# Designing a minibinder against a Bacillota HTH crp-type domain-containing protein

The target was an HTH crp-type domain-containing protein from Bacillota, possibly just one domain of the full protein. Its binding site was a largely helical surface, rich in aromatic and aliphatic side chains, with polar groups among them.

Target sequence: MGIKLFLNDYYDLLKFMHDNEVVILDEKVIPLTQQEIATTLKCSKMKINSMFSILQKQDYIEKKTRGKYVLTDKAENIIETIETLQ

Starting minibinder, 68 residues: MSLEEIIGILLIKVGEGEIKNEEEAVKELEKLKDNPSQSQKDLVAFLMFQAAKEDPEILKEIGEILAQ

A model of the two together, with the target as the first chain:
């Protein structure tokens, strides 16, 4: 509870992506487009695209193929650590 | 001292201007905790990424809540 007072929309996006990961042929895949994410999180696609650019630059997500992203181990570790605190 | 309390101390130090970037925050974590794990370092670095977007006075308020 305490640390979640500090967490912002970047964490919310990473957590949402984490919660929607599936494993296909031993590979993690997030089967959502930026538009689907924007619709669900109730923000513009432009905002989601901007956040993806920043998260990718900071090494929290990685582009796999056209329009497909995965969380890096760095992001997975962050989410696991925070969720273990609560 | 719990990780949450340590994070509180780090946020206060960021709000006071003592910690200015991710590297300094991780070094301070290393002073406060013997042999922090890579996951703990990654978390602290992520929190600095978020802190860069926040008002220093708000950081100190949150930090005080966490460090109590």
């Amino acid at each position: 509870m305490g640390i979640k007072l500090f967490l912002n929309d970047y964490y919310d996006l990473l957590k949402f992506m984490h919660d929607n990961e599936v494993v296909i042929l031993d590979e993690k895949v997030i089967p959502l487009t930026q538009q689907e994410i924007a619709t669900t999180l109730k923000c513009s696609k432009m905002k989601i695209n901007s956040m993806f650019s920043i998260l990718q630059k900071q090494d929290y997500i990685e582009k796999k193929t056209r329009g497909k992203y995965v969380l890096t181990d760095k992001a997975e570790n962050i989410i696991e650590t925070i969720e273990t605190l609560q | 001292m719990s990780l949450e309390e340590i994070i509180g101390i780090l946020l206060i130090k960021v709000g006071e201007g003592e910690i200015k970037n991710e590297e300094e925050a991780v070094k301070e974590l290393e002073k406060l905790k013997d042999n922090p794990s890579q996951s703990q370092k990654d978390l602290v670095a992520f929190l600095m990424f978020q802190a860069a977007k926040e008002d220093p006075e708000i950081l100190k308020e949150i930090g005080e809540i966490l460090a109590q």

Initially, much of the interface came from the binder's third helix, including Leu43, Phe46, Leu47, Phe49 and Gln50. Side chains from its first, third and fourth helices converged on target Phe6.

All structures and binding effects described here were computed, and experiments would be needed to confirm them. Each step changed the best design so far, called the reference, and was judged against it.

## Step 1: L43Q and F49I

For the variant with L43Q and F49I, predicted affinity declined sharply. In the reference, binder Leu43 rested against target Thr81 and Ile82, and binder Phe49 against target Tyr10, Ile54 and Gln58. The variant could not be placed reliably on the target. One change added polarity and the other removed an aromatic ring, but this step could not separate their effects. Neither was kept.

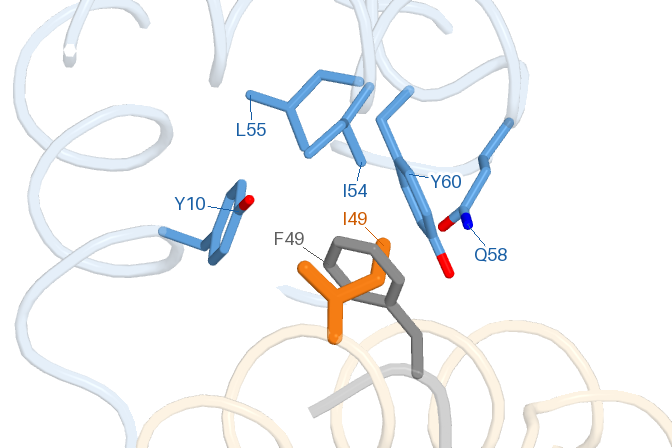
F49I, with the old side chain in gray, the new one in orange, and target Tyr10, Ile54, Leu55, Gln58 and Tyr60 in blue. These views use one predicted model apiece and draw its polar contacts as dashes; the text goes by what most predictions agree on, which may be fewer bonds.

## Step 2: F49M

F49M seemed not to matter for predicted binding. Binder Met49 still touched target Tyr10 but lost Ile54 and Gln58, while binder Phe46 gained contact with that same tyrosine. A long, flexible hydrophobic side chain could apparently stand in for the ring, though without advantage, so Phe49 stayed.

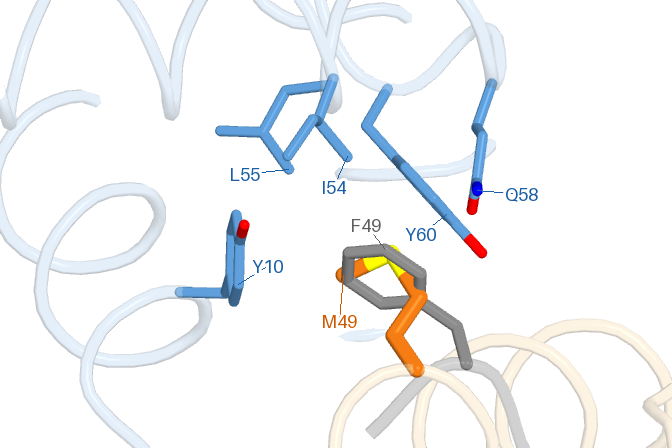
F49M beside target Tyr10, Ile54, Leu55, Gln58 and Tyr60.

## Step 3: L43Q

Introduced alone into the reference, L43Q produced a large loss in predicted binding. Where binder Leu43 had covered target Thr81 and Ile82, the glutamine variant had no dependable bound arrangement. Burying an amide costs its hydrogen bonds to water, and this patch probably offered little compensation. The change was discarded. It could by itself have accounted for step 1, leaving the effect of F49I unknown.

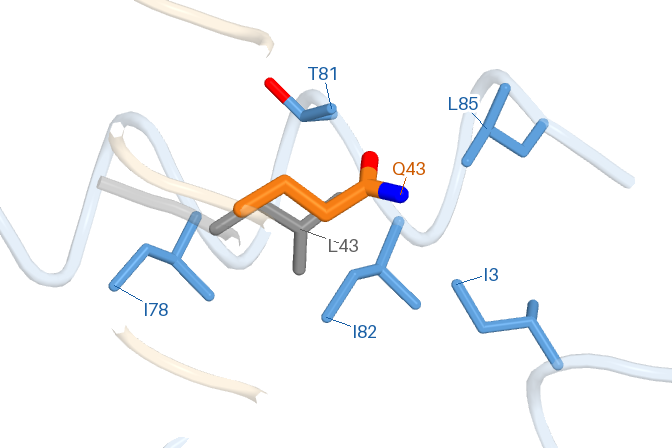
L43Q with target Ile3, Ile78, Thr81, Ile82 and Leu85.

## Step 4: I7W

With I7W in place, the binder was predicted to underperform the reference. Ile7, in the binder's first helix, only grazed target Ile3, whereas tryptophan lay against target Phe6. Binder Gln50 also gained a hydrogen bond to the backbone of target Tyr11. However, binder Asp42 lost its packing with target Lys74, as did binder Leu43 with target Thr81. The bulky indole may have shifted the binder, trading contact in one region for contact in another. Ile7 was retained.

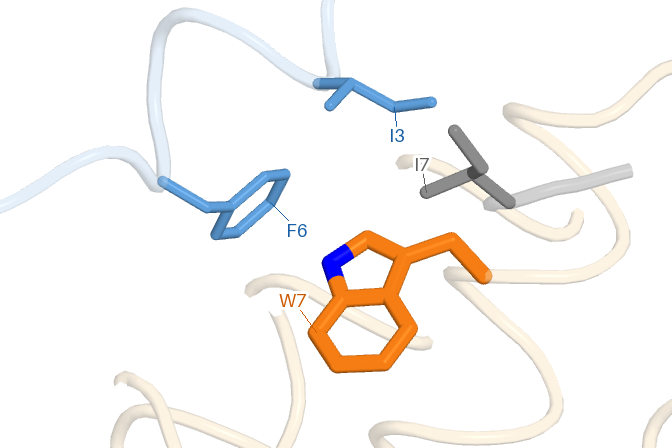
I7W near target Ile3 and Phe6.

## Step 5: E4A and L59Y

If E4A and L59Y were made together, the calculation suggested, binding would probably be compromised. Alanine removed the hydrogen bond from binder Glu4 to the backbone of target Ile3. In the binder's fourth helix, Tyr59 met target Phe6 as leucine had. Either the missing bond or the added bulk could have been responsible, and both changes were dropped.

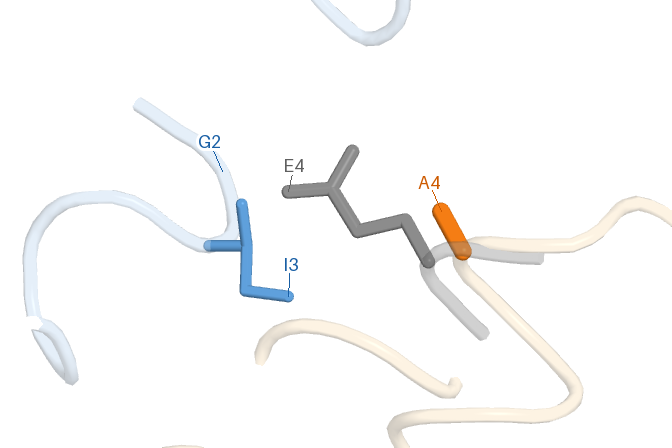
E4A next to target Gly2 and Ile3.

## Step 6: E23D

The E23D change seemed to do nothing to modelled affinity. Neither acidic side chain at this position in the binder's second helix made lasting contact with the target, so shortening it plausibly mattered little. Binder Leu66 picked up a contact with target Ile3, but the reference stood.

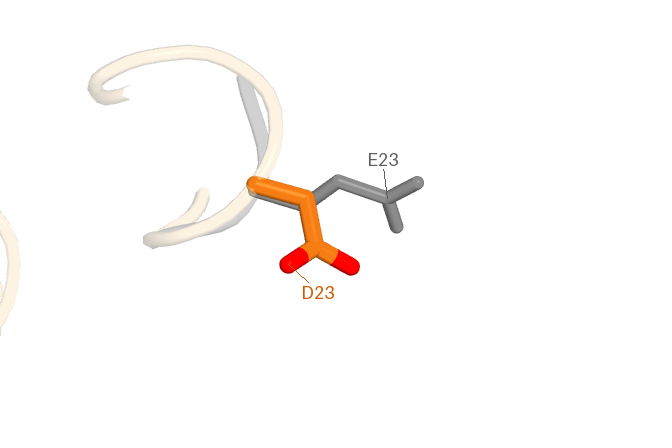
E23D, with no target residue close enough to be drawn.

## Step 7: L11I and F46L

For the variant with L11I and F46L, computed affinity fell steeply. Binder Leu11 had touched target Phe6, and binder Phe46 had nestled among target Tyr11, Leu14, Tyr60 and Ile78. No trustworthy placement emerged for the variant. Both replacements were hydrophobic, which suggested a problem of size or shape, although neither could be singled out. The pair was set aside.

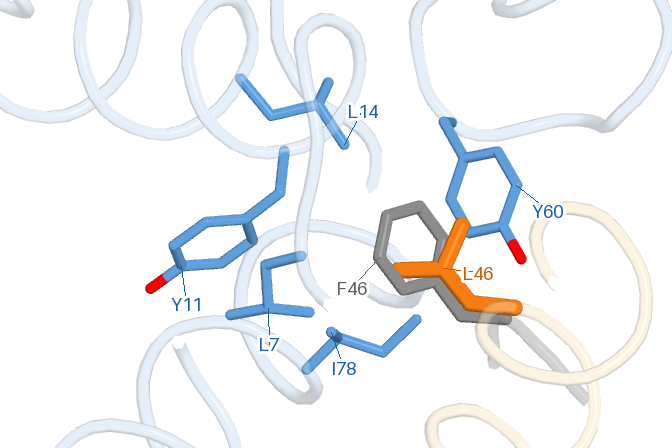
F46L among target Leu7, Tyr11, Leu14, Tyr60 and Ile78.

## Step 8: L47V and K53F

Together, L47V and K53F seemed to help predicted binding greatly. In the binder's third helix, the shorter Val47 kept leucine's contact with target Phe6 but gave up target Ile3. Binder Phe53 lay against target Tyr10, as lysine had.

A phenyl ring can offer tyrosine a broad nonpolar surface without bringing a charge to the interface, and valine may have eased crowding. Both explanations were inferences, since neither change was tested alone. This variant became the reference.

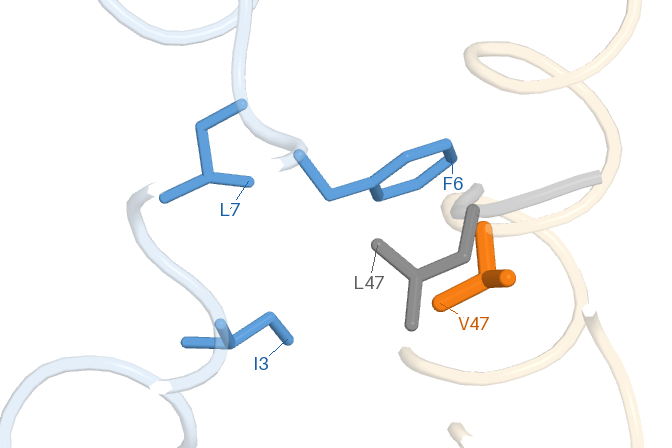
L47V alongside target Ile3, Phe6 and Leu7.

## Step 9: V14I

Added to the new reference, V14I produced a gain in predicted binding. Neither valine nor isoleucine at this position in the binder's first helix touched the target consistently, so the contacts did not explain the result. The extra carbon might have improved the binder's internal packing. Ile14 was carried forward.

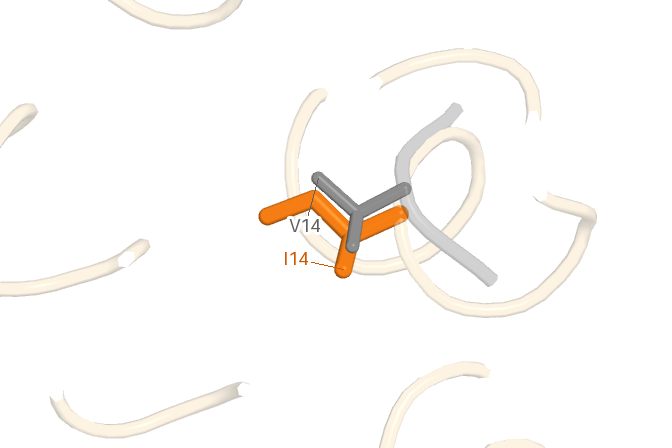
V14I, with no target residue near enough to appear.

## Step 10: L3I and F46L

With L3I and F46L in place, the binder fell far short of the reference in predicted affinity. The isoleucine at binder position 3 preserved contact with target Leu85. Binder Leu46 still reached target Tyr60 and Ile78, but no longer Tyr11 or Leu14, suggesting an underfilled pocket.

Nearby contacts also rearranged: binder Asp42, for example, gained packing with target Ile78 but lost its hydrogen bond to target Asn77. The contacts made F46L the likelier cause without isolating it. Neither change was adopted.

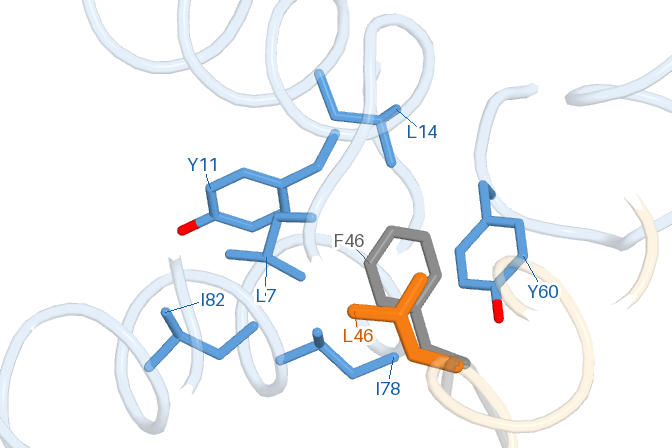
F46L with target Leu7, Tyr11, Leu14, Tyr60, Ile78 and Ile82.

## Step 11: V47L and F49L

Making V47L and F49L was predicted to compromise binding severely. The restored binder Leu47 touched target Phe6, as valine had. In the reference, binder Phe49 now spanned target Tyr10, Ile54, Leu55, Gln58 and Tyr60, and leucine failed to reach Leu55 and Gln58.

Binder Gln50 gained a hydrogen bond to target Asn8 but lost packing with target Leu7 and Asn8, and binder Ala51 parted from target Phe6. Extra bulk at 47, reduced coverage at 49, or both may have unsettled the helix. The reference was unchanged.

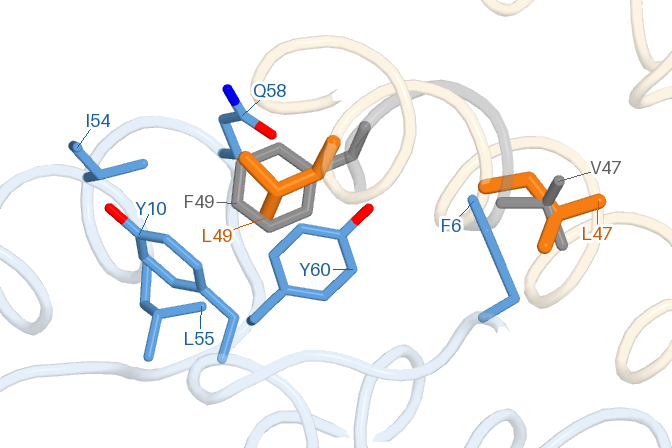
F49L and V47L with target Phe6, Tyr10, Ile54, Leu55, Gln58 and Tyr60.

## Step 12: F49L and L59Y

The F49L and L59Y changes seemed to hurt modelled binding badly. Of the target residues that binder Phe49 had covered, leucine retained only Tyr60. Binder Tyr59 stayed against target Phe6 and added hydrogen bonds to its backbone and to target Asn8. Binder Gln50 and Glu54 also gained bonds to that asparagine, while binder Ser39 and Asp42 lost hold of target Asn77.

Interface hydrogen bonds often merely replace bonds to water, and here they apparently could not offset the lost packing. Blame could not be assigned to one change, and both were left behind.

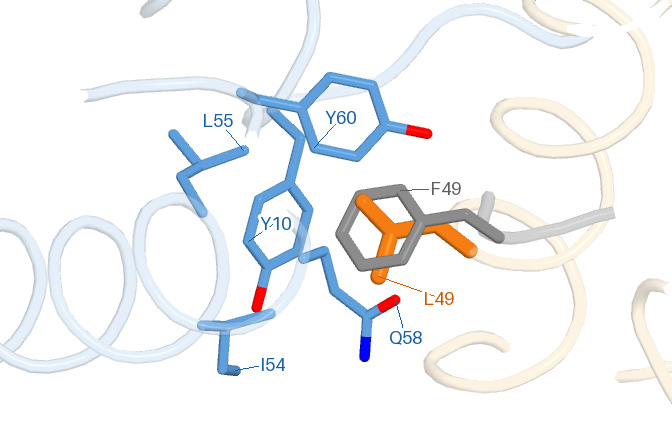
F49L facing target Tyr10, Ile54, Leu55, Gln58 and Tyr60.

## Step 13: Q40E and V44A

For the variant with Q40E and V44A, predicted affinity improved. Both positions lay in the binder's third helix, without persistent target contact before or after. Elsewhere, binder Glu22 formed a salt bridge with target Lys74, binder Asp42 met target Ile78, and binder Phe46 reached target Ile82.

The benefit was presumably indirect. Alanine favors helices more than valine does, and glutamate altered the surface charge, but their contributions were not separated. Both entered the reference.

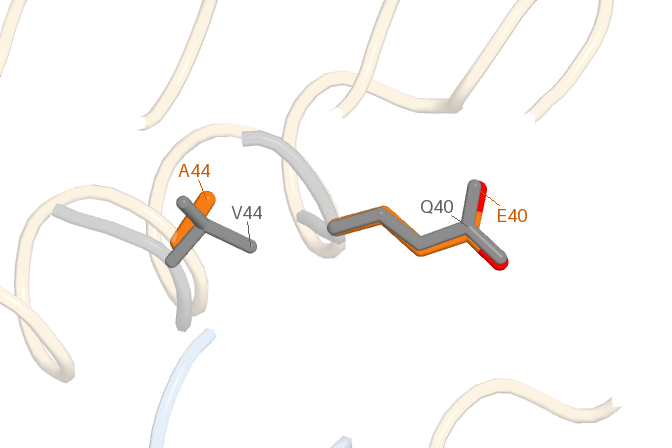
Q40E and V44A, with no target residue close enough to be shown.

## Step 14: S39Y and D42E

S39Y with D42E seemed to make little difference to computed binding. Binder Tyr39 touched target Asn77 as serine had. Binder Glu42 kept the hydrogen bond to that asparagine but lost aspartate's packing with target Lys74 and Ile78. Binder Glu22's salt bridge and binder Phe46's contact with target Leu14 also disappeared. The contacts did not reveal why these losses were tolerated, and the pair was not kept.

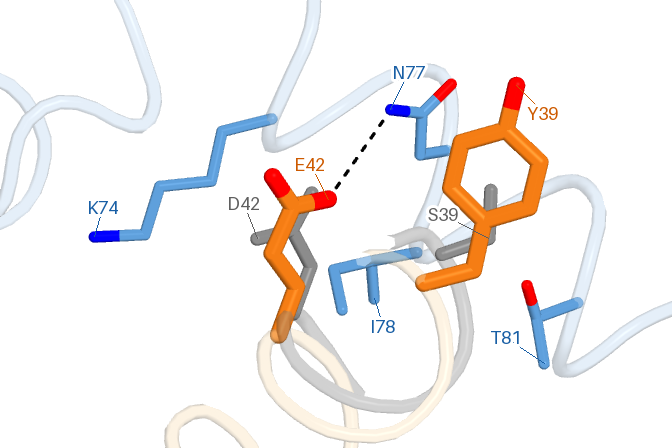
D42E and S39Y near target Lys74, Asn77, Ile78 and Thr81.

## Step 15: E22R

Introduced into the reference, E22R produced no net change in predicted binding. This charge reversal in the binder's second helix exchanged the salt bridge to target Lys74 for a hydrogen bond to target Gln58. Either the interactions were of similar value or neither contributed much. Glu22 remained.

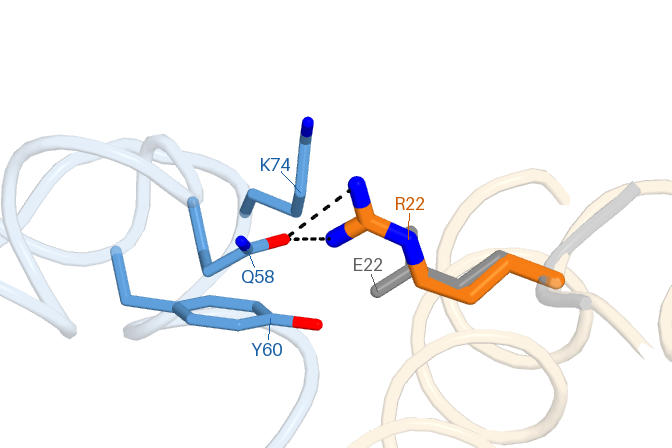
E22R with target Gln58, Tyr60 and Lys74.

## Step 16: Q50H and I65M

With Q50H and I65M in place, the binder was predicted to underperform the reference by a wide margin. Binder Gln50 had hydrogen-bonded to the backbone of target Phe6, Asn8 and Tyr11. Histidine kept most of its contacts and added packing with target Tyr11, but lost the bond to target Phe6. In the binder's fourth helix, Met65 only brushed target Leu5, against which isoleucine had packed.

The salt bridge to target Lys74 and the contacts with target Asn77 vanished too. A rigid imidazole may have fitted the backbone less well, or methionine may have loosened the packing. Neither change was retained.

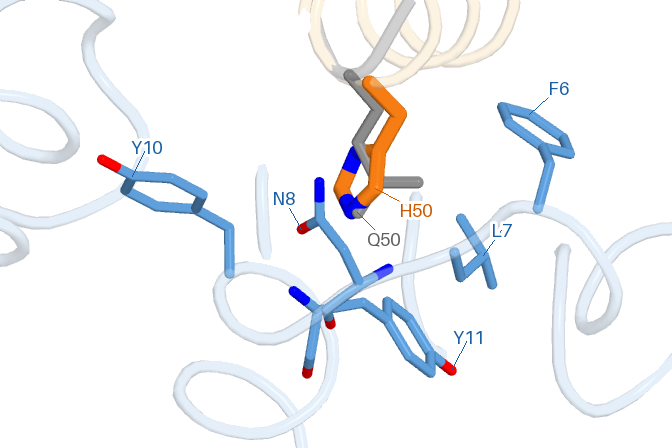
Q50H beside target Phe6, Leu7, Asn8, Tyr10 and Tyr11.

## Step 17: F46L

Made on its own, F46L was expected to weaken binding greatly. Binder Leu46 held on to target Tyr60 and Ile78 but lost Tyr11, Leu14 and Ile82. Leucine apparently lacked the reach and flat surface needed to fill this pocket. The result agreed with steps 7 and 10, this time with no second change to share the blame, and Phe46 stayed.

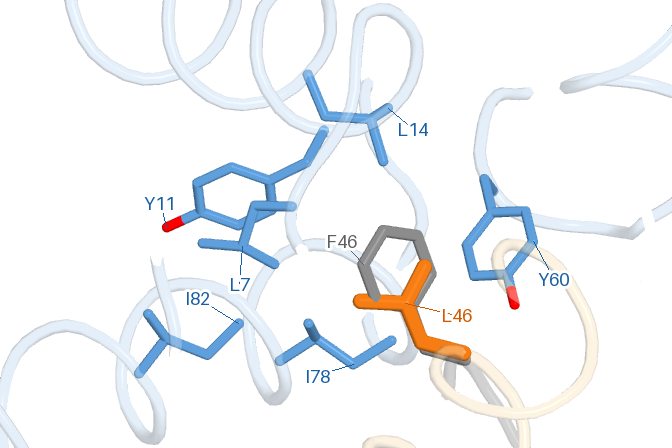
F46L surrounded by target Leu7, Tyr11, Leu14, Tyr60, Ile78 and Ile82.

## The final design and what the target wanted

The best design overall came from step 13. It carried V14I, Q40E, V44A, L47V and K53F, and was predicted to bind far better than the start, with a confidently modelled interface.

Final sequence: MSLEEIIGILLIKIGEGEIKNEEEAVKELEKLKDNPSQSEKDLAAFVMFQAAFEDPEILKEIGEILAQ

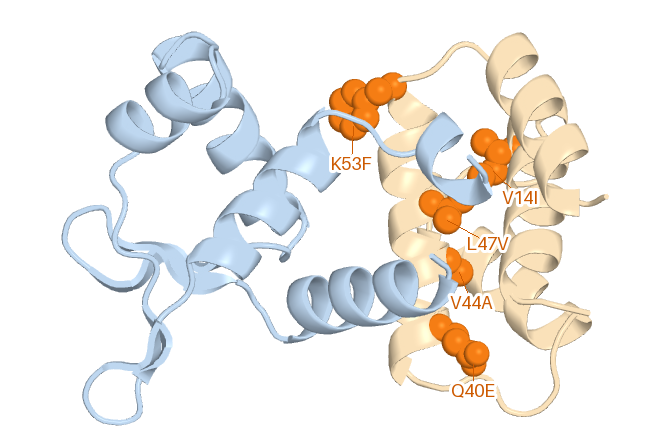
The final complex, with the target in pale blue, the binder in pale orange, and side chains that differ from the start as orange spheres.

The predictions favored an interface carried by the binder's third helix. The clearest preferences were for nonpolar Leu43 against target Ile82 and aromatic Phe46 in the pocket lined by target Tyr11, Leu14, Tyr60, Ile78 and Ile82. Binder position 49 suited phenylalanine and tolerated methionine, while leucine and isoleucine appeared only in pairs that fared poorly.

Binder Val47 and Phe53, facing target Phe6 and Tyr10, were favored as a pair. Also on paired evidence, the predictions favored keeping binder Gln50 bonded to the target backbone and binder Ile65 against target Leu5. Away from direct contact, they preferred Ile14 and the combination of Glu40 with Ala44 in the binder.

They argued against a polar amide at binder position 43, a smaller aliphatic side chain at 46 and tryptophan at 7. Polar contacts around target Lys74 appeared negotiable, but the predictions did not favor giving up well-fitted hydrophobic packing for extra hydrogen bonds.